# Mutating a minibinder against a bacterial response regulator

The target is a bacterial response regulator, possibly a single domain of it.

Target sequence: MKKLVLVVEDYEDTRTFLKFMIEKFGYSVIEASGPYEAIDKAAEFLPDLILMDIGMPLLDGLSVTQLIKDKNTLRPTPVIAVTAFSDIKAEALKAGCSDVLYKPVNPDRLKEVLDQYLGVATAEN

Starting binder sequence: SEEEAREARRELERLLDELAEVNPEASAEFREFAAVQLGRARDRSIRMRLDLLDQMIGLVRIQIPRSRAAAAAQ

Folding the sequences together gives this model.
């Protein structure tokens, strides 16, 4: 069974590109375009990792991350912040994010982060 | 610059040709996706268009060795 990634991004073009890359890396994707949808889908589908765009409105994604991490079933789920802004890493980690990716998202970095947090395939060999 | 964008588009075409040698279906899929994304971005800044081209180049570069490994395993 493929690992499931929830992509939270309100801008359709960015969300579509992230989905395409993640699917080509061998993971399944569900999408959310805003904070309410993200919380609902995280609780319903229990993704193995969440990519959370925090660059717009800046604190909205970090607040959503804290709400997600308050749920017992989602507390261990890695949340990776995606942002256009430098100097946000300390705030993202305080909110419960595991790591930060900077826009424009580099495919090598995205793959590396996803494999790090989801990469049980090498252990199964 | 527009010169950088033209160079990036040529590099993307070269990589898509390389991917097609081992996986023509994947190359066609990536070409179609790139065409849609670049078409949507035509009114965007040159920096944004360059970033998109760089992202596509990076993704195809990742896919070429994966496609070669898959072909070799068959």
């Amino acid at each position: 069974m493929k690992k499931l990634v929830l992509v939270v991004e309100d801008y359709e073009d960015t969300r579509t590109f992230l989905k395409f890359m993640i699917e080509k890396f061998g993971y399944s994707v569900i999408e959310a375009s805003g904070p309410y949808e993200a919380i609902d889908k995280a609780a319903e589908f229990l993704p193995d990792l969440i990519l959370m765009d925090i660059g717009m409105p800046l604190l909205d994604g970090l607040s959503v991350t804290q709400l997600i991490k308050d749920k017992n079933t989602l507390r261990p789920t890695p949340v990776i912040a995606v942002t256009a802004f430098s100097d946000i890493k300390a705030e993202a980690l305080k909110a419960g994010c595991s790591d930060v990716l900077y826009k424009p998202v580099n495919p090598d970095r995205l793959k590396e982060v996803l494999d790090q947090y989801l990469g049980v395939a090498t252990a199964e060999n | 610059s527009e010169e950088e964008a033209r160079e990036a588009r040529r590099e993307l075409e070269r990589l898509l040709d390389e991917l097609a040698e081992v996986n023509p279906e994947a190359s066609a899929e990536f070409r179609e996706f790139a065409a849609v994304q670049l078409g949507r971005a035509r009114d965007r800044s040159i920096r944004m268009r360059l970033d998109l081209l760089d992202q596509m180049i990076g993704l195809v570069r990742i896919q070429i060795p994966r496609s070669r490994a898959a072909a070799a395993a068959q």

All structures and binding effects here are computational predictions, not experimental measurements.

## Leu59 to valine

The predicted effect on affinity of valine in place of the binder's Leu59 is strongly detrimental. Leu59, on helix 3, rests against the target's Phe20, Met21, Phe25 and Pro107. The variant has no reliable docked model, perhaps because valine is too short to fill this hydrophobic patch. The starting sequence remains the working design.

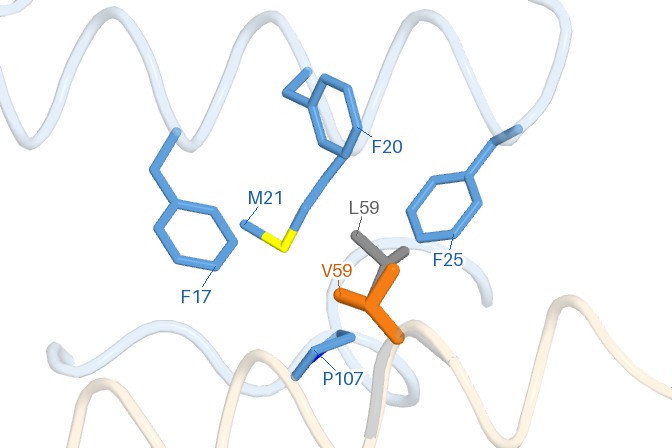
Valine (orange) in place of Leu59 (gray), overlaid on the earlier pose near target Phe20, Met21 and Phe25 (blue). Here and below, any dashes link polar atoms that lie close in one sampled model; the discussion ignores those that don't recur across predictions.

## Gln37 to serine, Leu59 to phenylalanine

Following substitution of serine for Gln37 and phenylalanine for Leu59, the binder is predicted to bind much more weakly. Gln37, on helix 2, only grazes the target's Asp13, Thr16 and Phe17. With no dependable pose and both mutations made together, neither can be blamed individually.

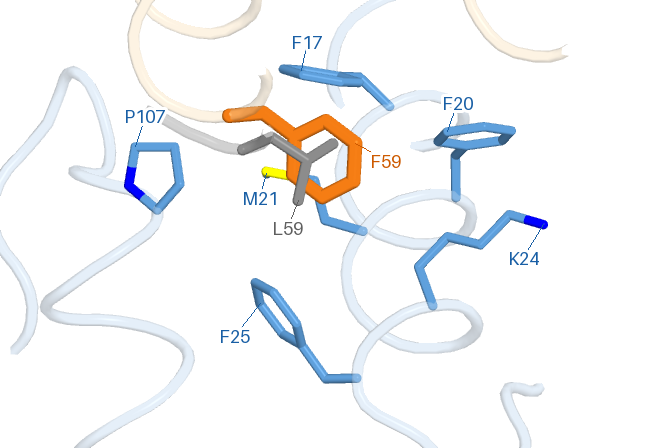
Phenylalanine in place of Leu59, near target Phe20, Met21 and Phe25.

## Phe30 to valine, Phe33 to tyrosine, Gln37 to arginine

With valine in place of Phe30, tyrosine in place of Phe33 and arginine in place of Gln37, predicted binding is far weaker than for the working design. On helix 2, Phe30 lies against the target's Phe20 and Lys24, while Phe33 covers Thr16, Phe17 and Phe20. No convincing complex emerges, possibly because the mutations disturb this aromatic cluster.

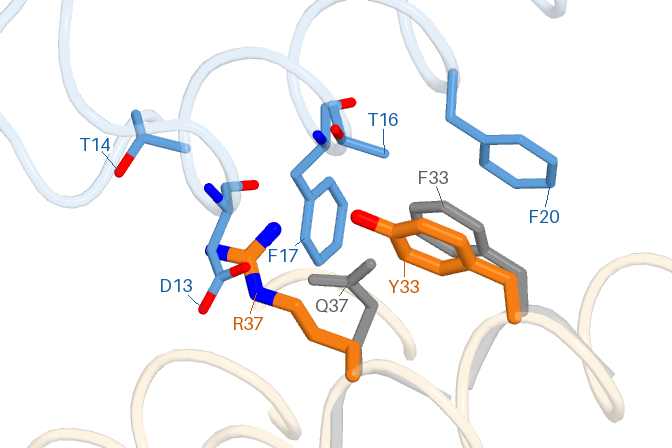
Tyr33 and Arg37 overlaid on the earlier pose, near target Asp13, Phe17 and Phe20.

## Phe30 to glutamine, Gly58 to tryptophan, Leu59 to tyrosine

This variant has glutamine in place of Phe30, tryptophan in place of Gly58 and tyrosine in place of Leu59. Predicted affinity worsens sharply, and the placement becomes uncertain. Gly58 just brushes the target's Pro107, so tryptophan may crowd it, while the other mutations bring polar groups to hydrophobic contacts.

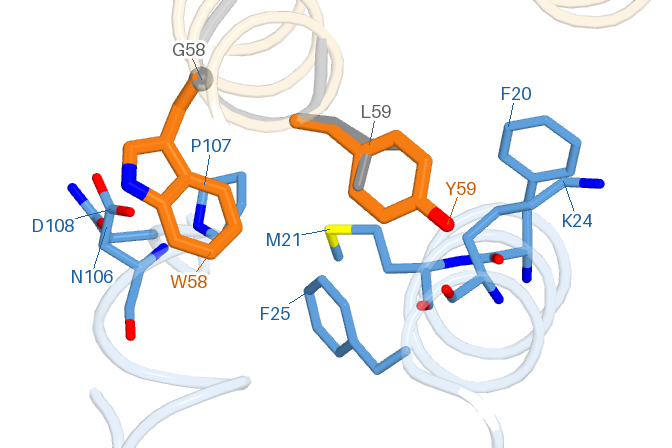
Trp58 and Tyr59 overlaid on the earlier pose, near target Phe20, Phe25 and Pro107.

## Gln55 to asparagine

Upon introducing asparagine in place of Gln55, the complex is predicted to form far less readily. Gln55, on helix 3, leans on the target's Phe17 and hydrogen-bonds to the backbone of Val105. Asparagine keeps the amide but is one carbon shorter. No trustworthy pose results, which suggests that reach matters here.

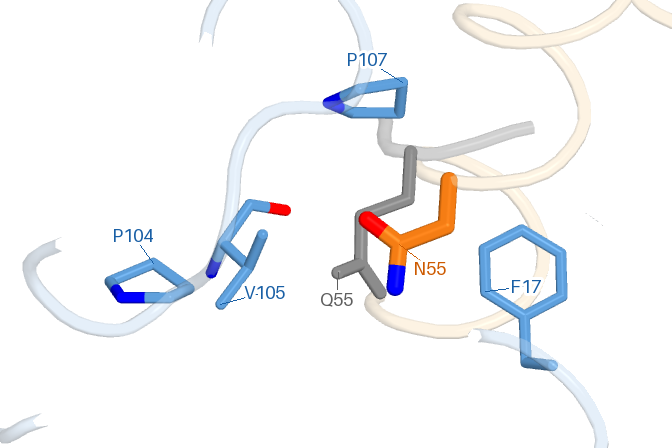
Asparagine in place of Gln55, near target Phe17 and Val105.

## Phe33 to tyrosine, Gln55 to histidine

Next to the working design, the variant with tyrosine in place of Phe33 and histidine in place of Gln55 is predicted to bind much worse. Both original residues touch the target's Phe17. The variant docks unreliably, and either the added hydroxyl or histidine's different hydrogen-bonding geometry could be responsible.

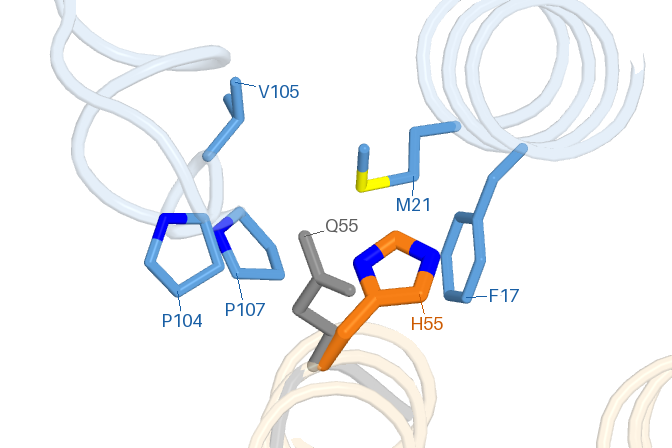
Histidine in place of Gln55, overlaid on the earlier pose near target Phe17 and Val105.

## Phe30 to tryptophan

The computed effect on affinity of tryptophan in place of Phe30 is severely detrimental, leaving no well-defined complex. The larger ring may not fit beside the target's Phe20 and Lys24.

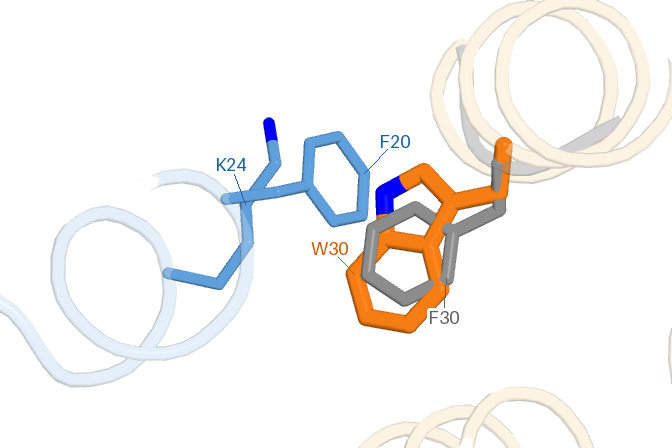
Tryptophan in place of Phe30, beside target Phe20 and Lys24.

## Asp51 to asparagine, Leu59 to isoleucine

Following a change to asparagine in place of Asp51 and isoleucine in place of Leu59, the binder is expected to bind far more weakly. Asp51, on helix 3, touches the target's Pro104. Isoleucine, like valine, branches near the backbone and may fit position 59 poorly, but the lost charge could also matter. No reliable pose settles the question.

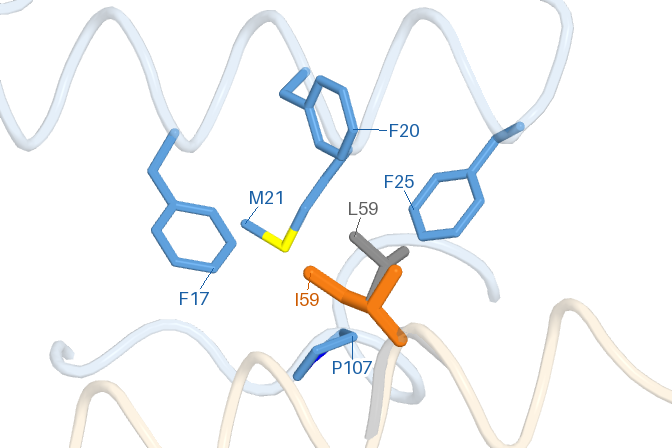
Isoleucine in place of Leu59, overlaid on the earlier pose near target Phe20, Met21 and Phe25.

## Phe30 to isoleucine, Leu59 to phenylalanine, Pro65 to lysine

With isoleucine in place of Phe30, phenylalanine in place of Leu59 and lysine in place of Pro65, predicted binding is stronger than for the working design. Phe59 keeps leucine's contacts and also reaches the target's Lys24. Ile30 holds Phe20 but gives up Lys24, against which the binder's Glu29 now packs.

Position 65 has no lasting target contact before or after, though removing proline may steady helix 3. Phe59 also appeared in the unfavorable variant with Ser37, so the credit belongs to the combination. This becomes the working design.

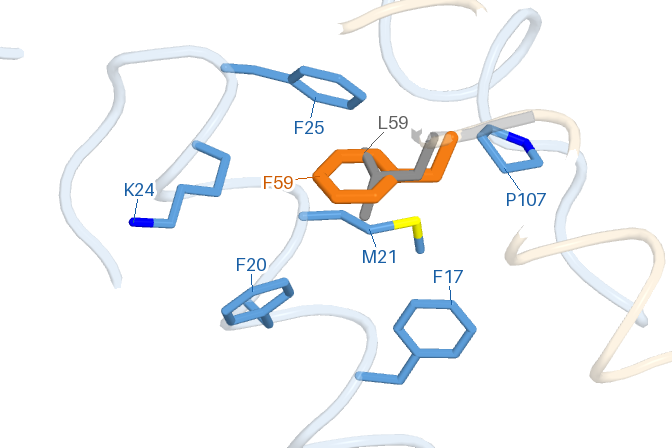
Phenylalanine in place of Leu59, among target Phe20, Met21, Lys24, Phe25 and Pro107.

## Gln37 to methionine

This variant has methionine in place of Gln37. Predicted affinity improves. Where glutamine skims the target's Asp13 and Thr16, methionine settles against Asp13. Its flexible, nonpolar chain probably fits this edge more closely. Met37 joins the working design.

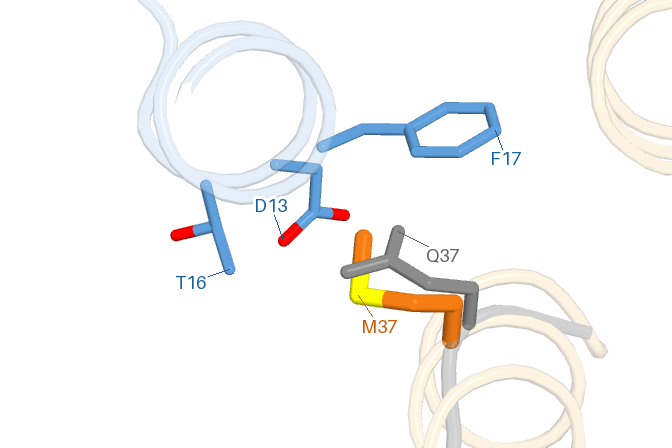
Methionine in place of Gln37, near target Asp13, Thr16 and Phe17.

## Leu52 to phenylalanine, Arg66 to glutamate

Upon introducing phenylalanine in place of Leu52 and glutamate in place of Arg66, both on helix 3, the complex is predicted to form more readily. Phe52 meets the target's Phe17, as leucine did, now with an aromatic ring. Arg66 hydrogen-bonds to the target's Lys24 backbone and touches Phe25, but sits near the like-charged Lys111. Glu66 trades those contacts for a salt bridge with Lys111. Either mutation could supply the gain, and both are carried forward.

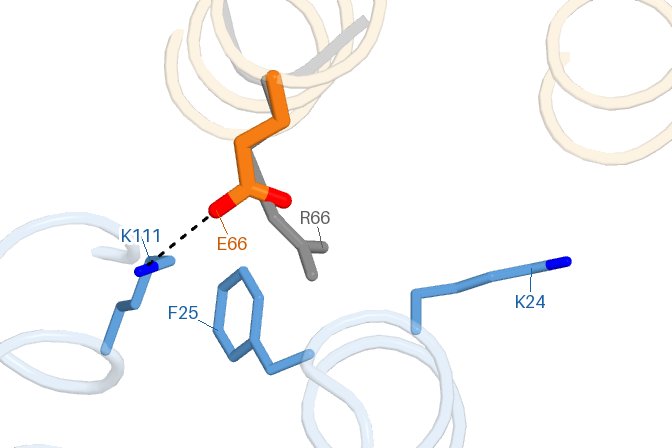
Glutamate in place of Arg66, near target Lys24, Phe25 and Lys111.

## Phe59 to tyrosine

Next to the working design, the variant with tyrosine in place of Phe59 is predicted to bind far worse. The ring touches the same target residues, although the binder's Glu29 stops packing against Lys24. The contacts hardly explain so large a drop; burying a hydroxyl in a hydrophobic patch is a plausible cost.

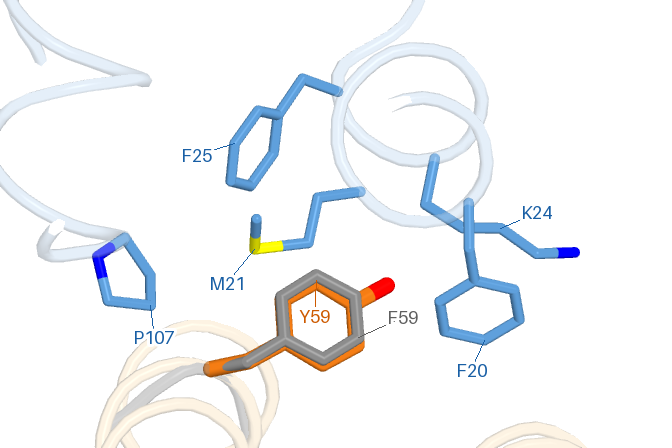
Tyrosine in place of Phe59, among target Phe20, Met21 and Phe25.

## Glu29 to alanine, Phe33 to threonine

The predicted effect on affinity of alanine in place of Glu29 and threonine in place of Phe33 is strongly detrimental. Ala29, on helix 2, loses the salt bridge to the target's Lys24 and scarcely reaches Phe20. Thr33 retains Phe20 but loses Thr16 and Phe17. The binder's Met37 gains contact with Phe17, apparently too little to compensate.

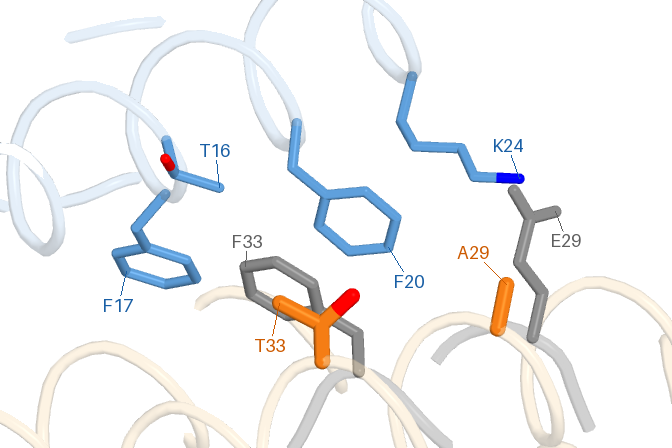
Ala29 and Thr33, near target Thr16, Phe17, Phe20 and Lys24.

## Ile30 to histidine, Phe33 to tyrosine, Arg44 to valine

Following a change to histidine in place of Ile30, tyrosine in place of Phe33 and valine in place of Arg44, the binder is predicted to bind much more weakly, without a credible pose. The first two add polarity beside the target's Phe20. Valine's side chain cannot make the hydrogen bond that Arg44, in a loop, forms with the target's Tyr11. Any of these could contribute.

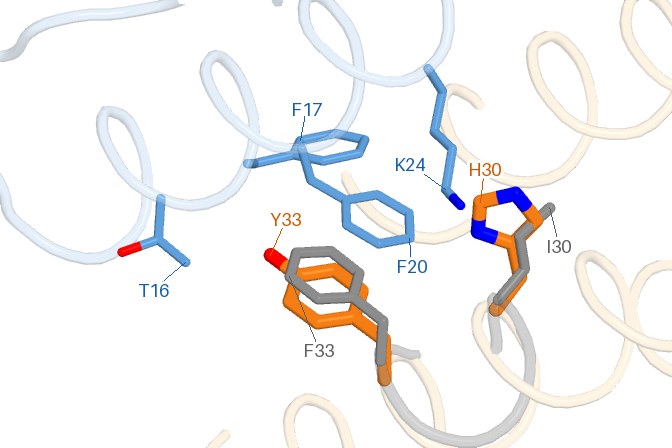
His30 and Tyr33 overlaid on the earlier pose, near target Phe17, Phe20 and Lys24.

## Ala5 to valine

With valine in place of Ala5, predicted binding is about the same as for the working design. Neither residue at this helix 1 position makes steady contact with the target. Ala5 stays.

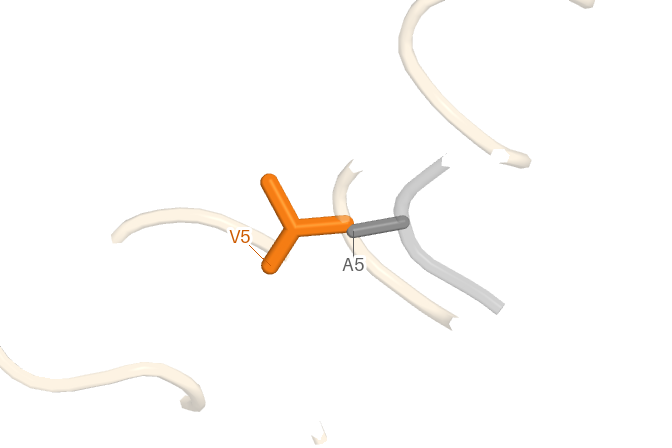
Valine in place of Ala5, with no target residue close enough to draw.

## Pro24 to alanine, Arg44 to glutamine, Glu66 to leucine

This variant has alanine in place of the binder's Pro24, glutamine in place of Arg44 and leucine in place of Glu66. Predicted affinity is roughly maintained. Position 24, on helix 2, stays clear of the target. Gln44 preserves the hydrogen bond to the target's Tyr11, and Leu66 packs against Lys111 instead of pairing with its charge. Neither charge appears essential in this combination, but the working design is unchanged.

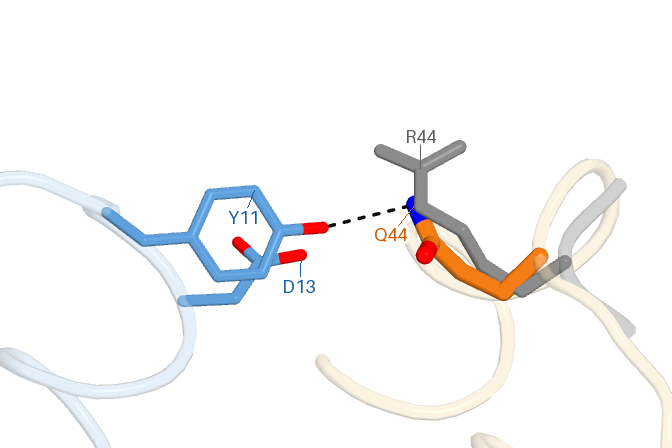
Glutamine in place of Arg44, near target Tyr11 and Asp13.

## Val36 to methionine, Ala41 to methionine

Upon introducing methionine in place of both Val36 and Ala41 on helix 2, the complex is predicted to form about as readily. Met36 stays off the target, and Met41 only grazes its Asp13. The binder's Arg40 gains a hydrogen bond to the target's Thr16, and its Met48 meets Tyr11, yet these extra contacts bring no clear benefit. Neither mutation is kept.

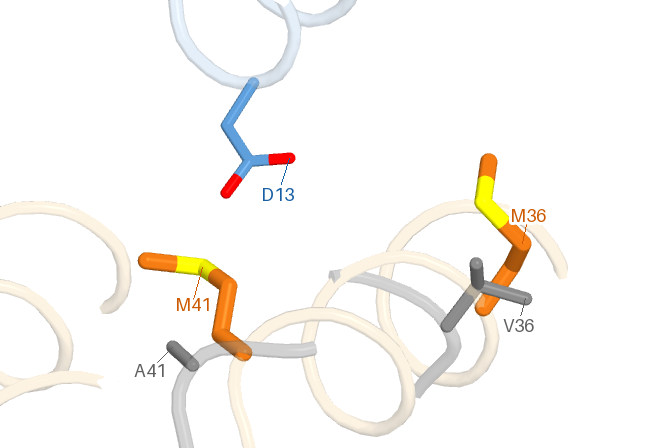
Methionine in place of Val36 and Ala41, with target Asp13.

## Arg40 to glutamate, Phe52 to tyrosine, Phe59 to tryptophan

Next to the working design, the variant with glutamate in place of Arg40, tyrosine in place of Phe52 and tryptophan in place of Phe59 is predicted to bind far worse. Arg40, on helix 2, forms salt bridges with the target's Glu12 and Asp13, which would likely repel glutamate. Tyr52 adds a hydroxyl near the target's Phe17, and Trp59 may overfill its site. With no dependable complex, these explanations remain tentative.

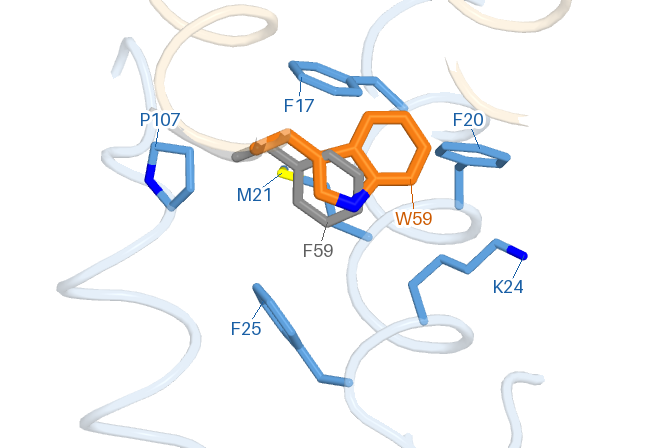
Tryptophan in place of Phe59, overlaid on the earlier pose near target Phe20, Met21 and Phe25.

## The final design and what the target favors

The best design carries Ile30, Met37, Phe52, Phe59, Lys65 and Glu66. It is predicted to bind far better than the starting design, with a confidently modelled interface.

Final sequence: SEEEAREARRELERLLDELAEVNPEASAEIREFAAVMLGRARDRSIRMRLDFLDQMIGFVRIQIKESRAAAAAQ

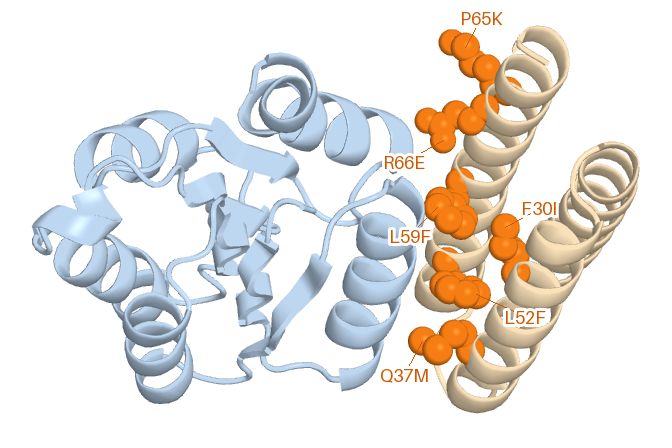
The final complex, with the target pale blue, the binder pale orange and the mutated side chains as orange spheres.

The predictions favor nonpolar coverage of the target's Phe17, Phe20, Met21, Phe25 and Pro107, supplied by the binder's Ile30, Phe33, Phe52, Met56, Phe59 and Ile62. Around this core, they favor methionine at 37 and a glutamine at 55 that reaches the target's Val105 backbone.

At the rim, the favored design pairs opposite charges: binder Glu29 with target Lys24, Arg40 with Glu12 and Asp13, and Glu66 with Lys111. Leucine at 66 and glutamine at 44, which still hydrogen-bonds to the target's Tyr11, are tolerated together.

The clearest things to avoid are valine or tyrosine at 59, tryptophan at 30 and asparagine at 55, each predicted to be very costly alone. Replacing Phe33 or reversing the charge of Arg40 also looks risky, although these were tested only alongside other mutations.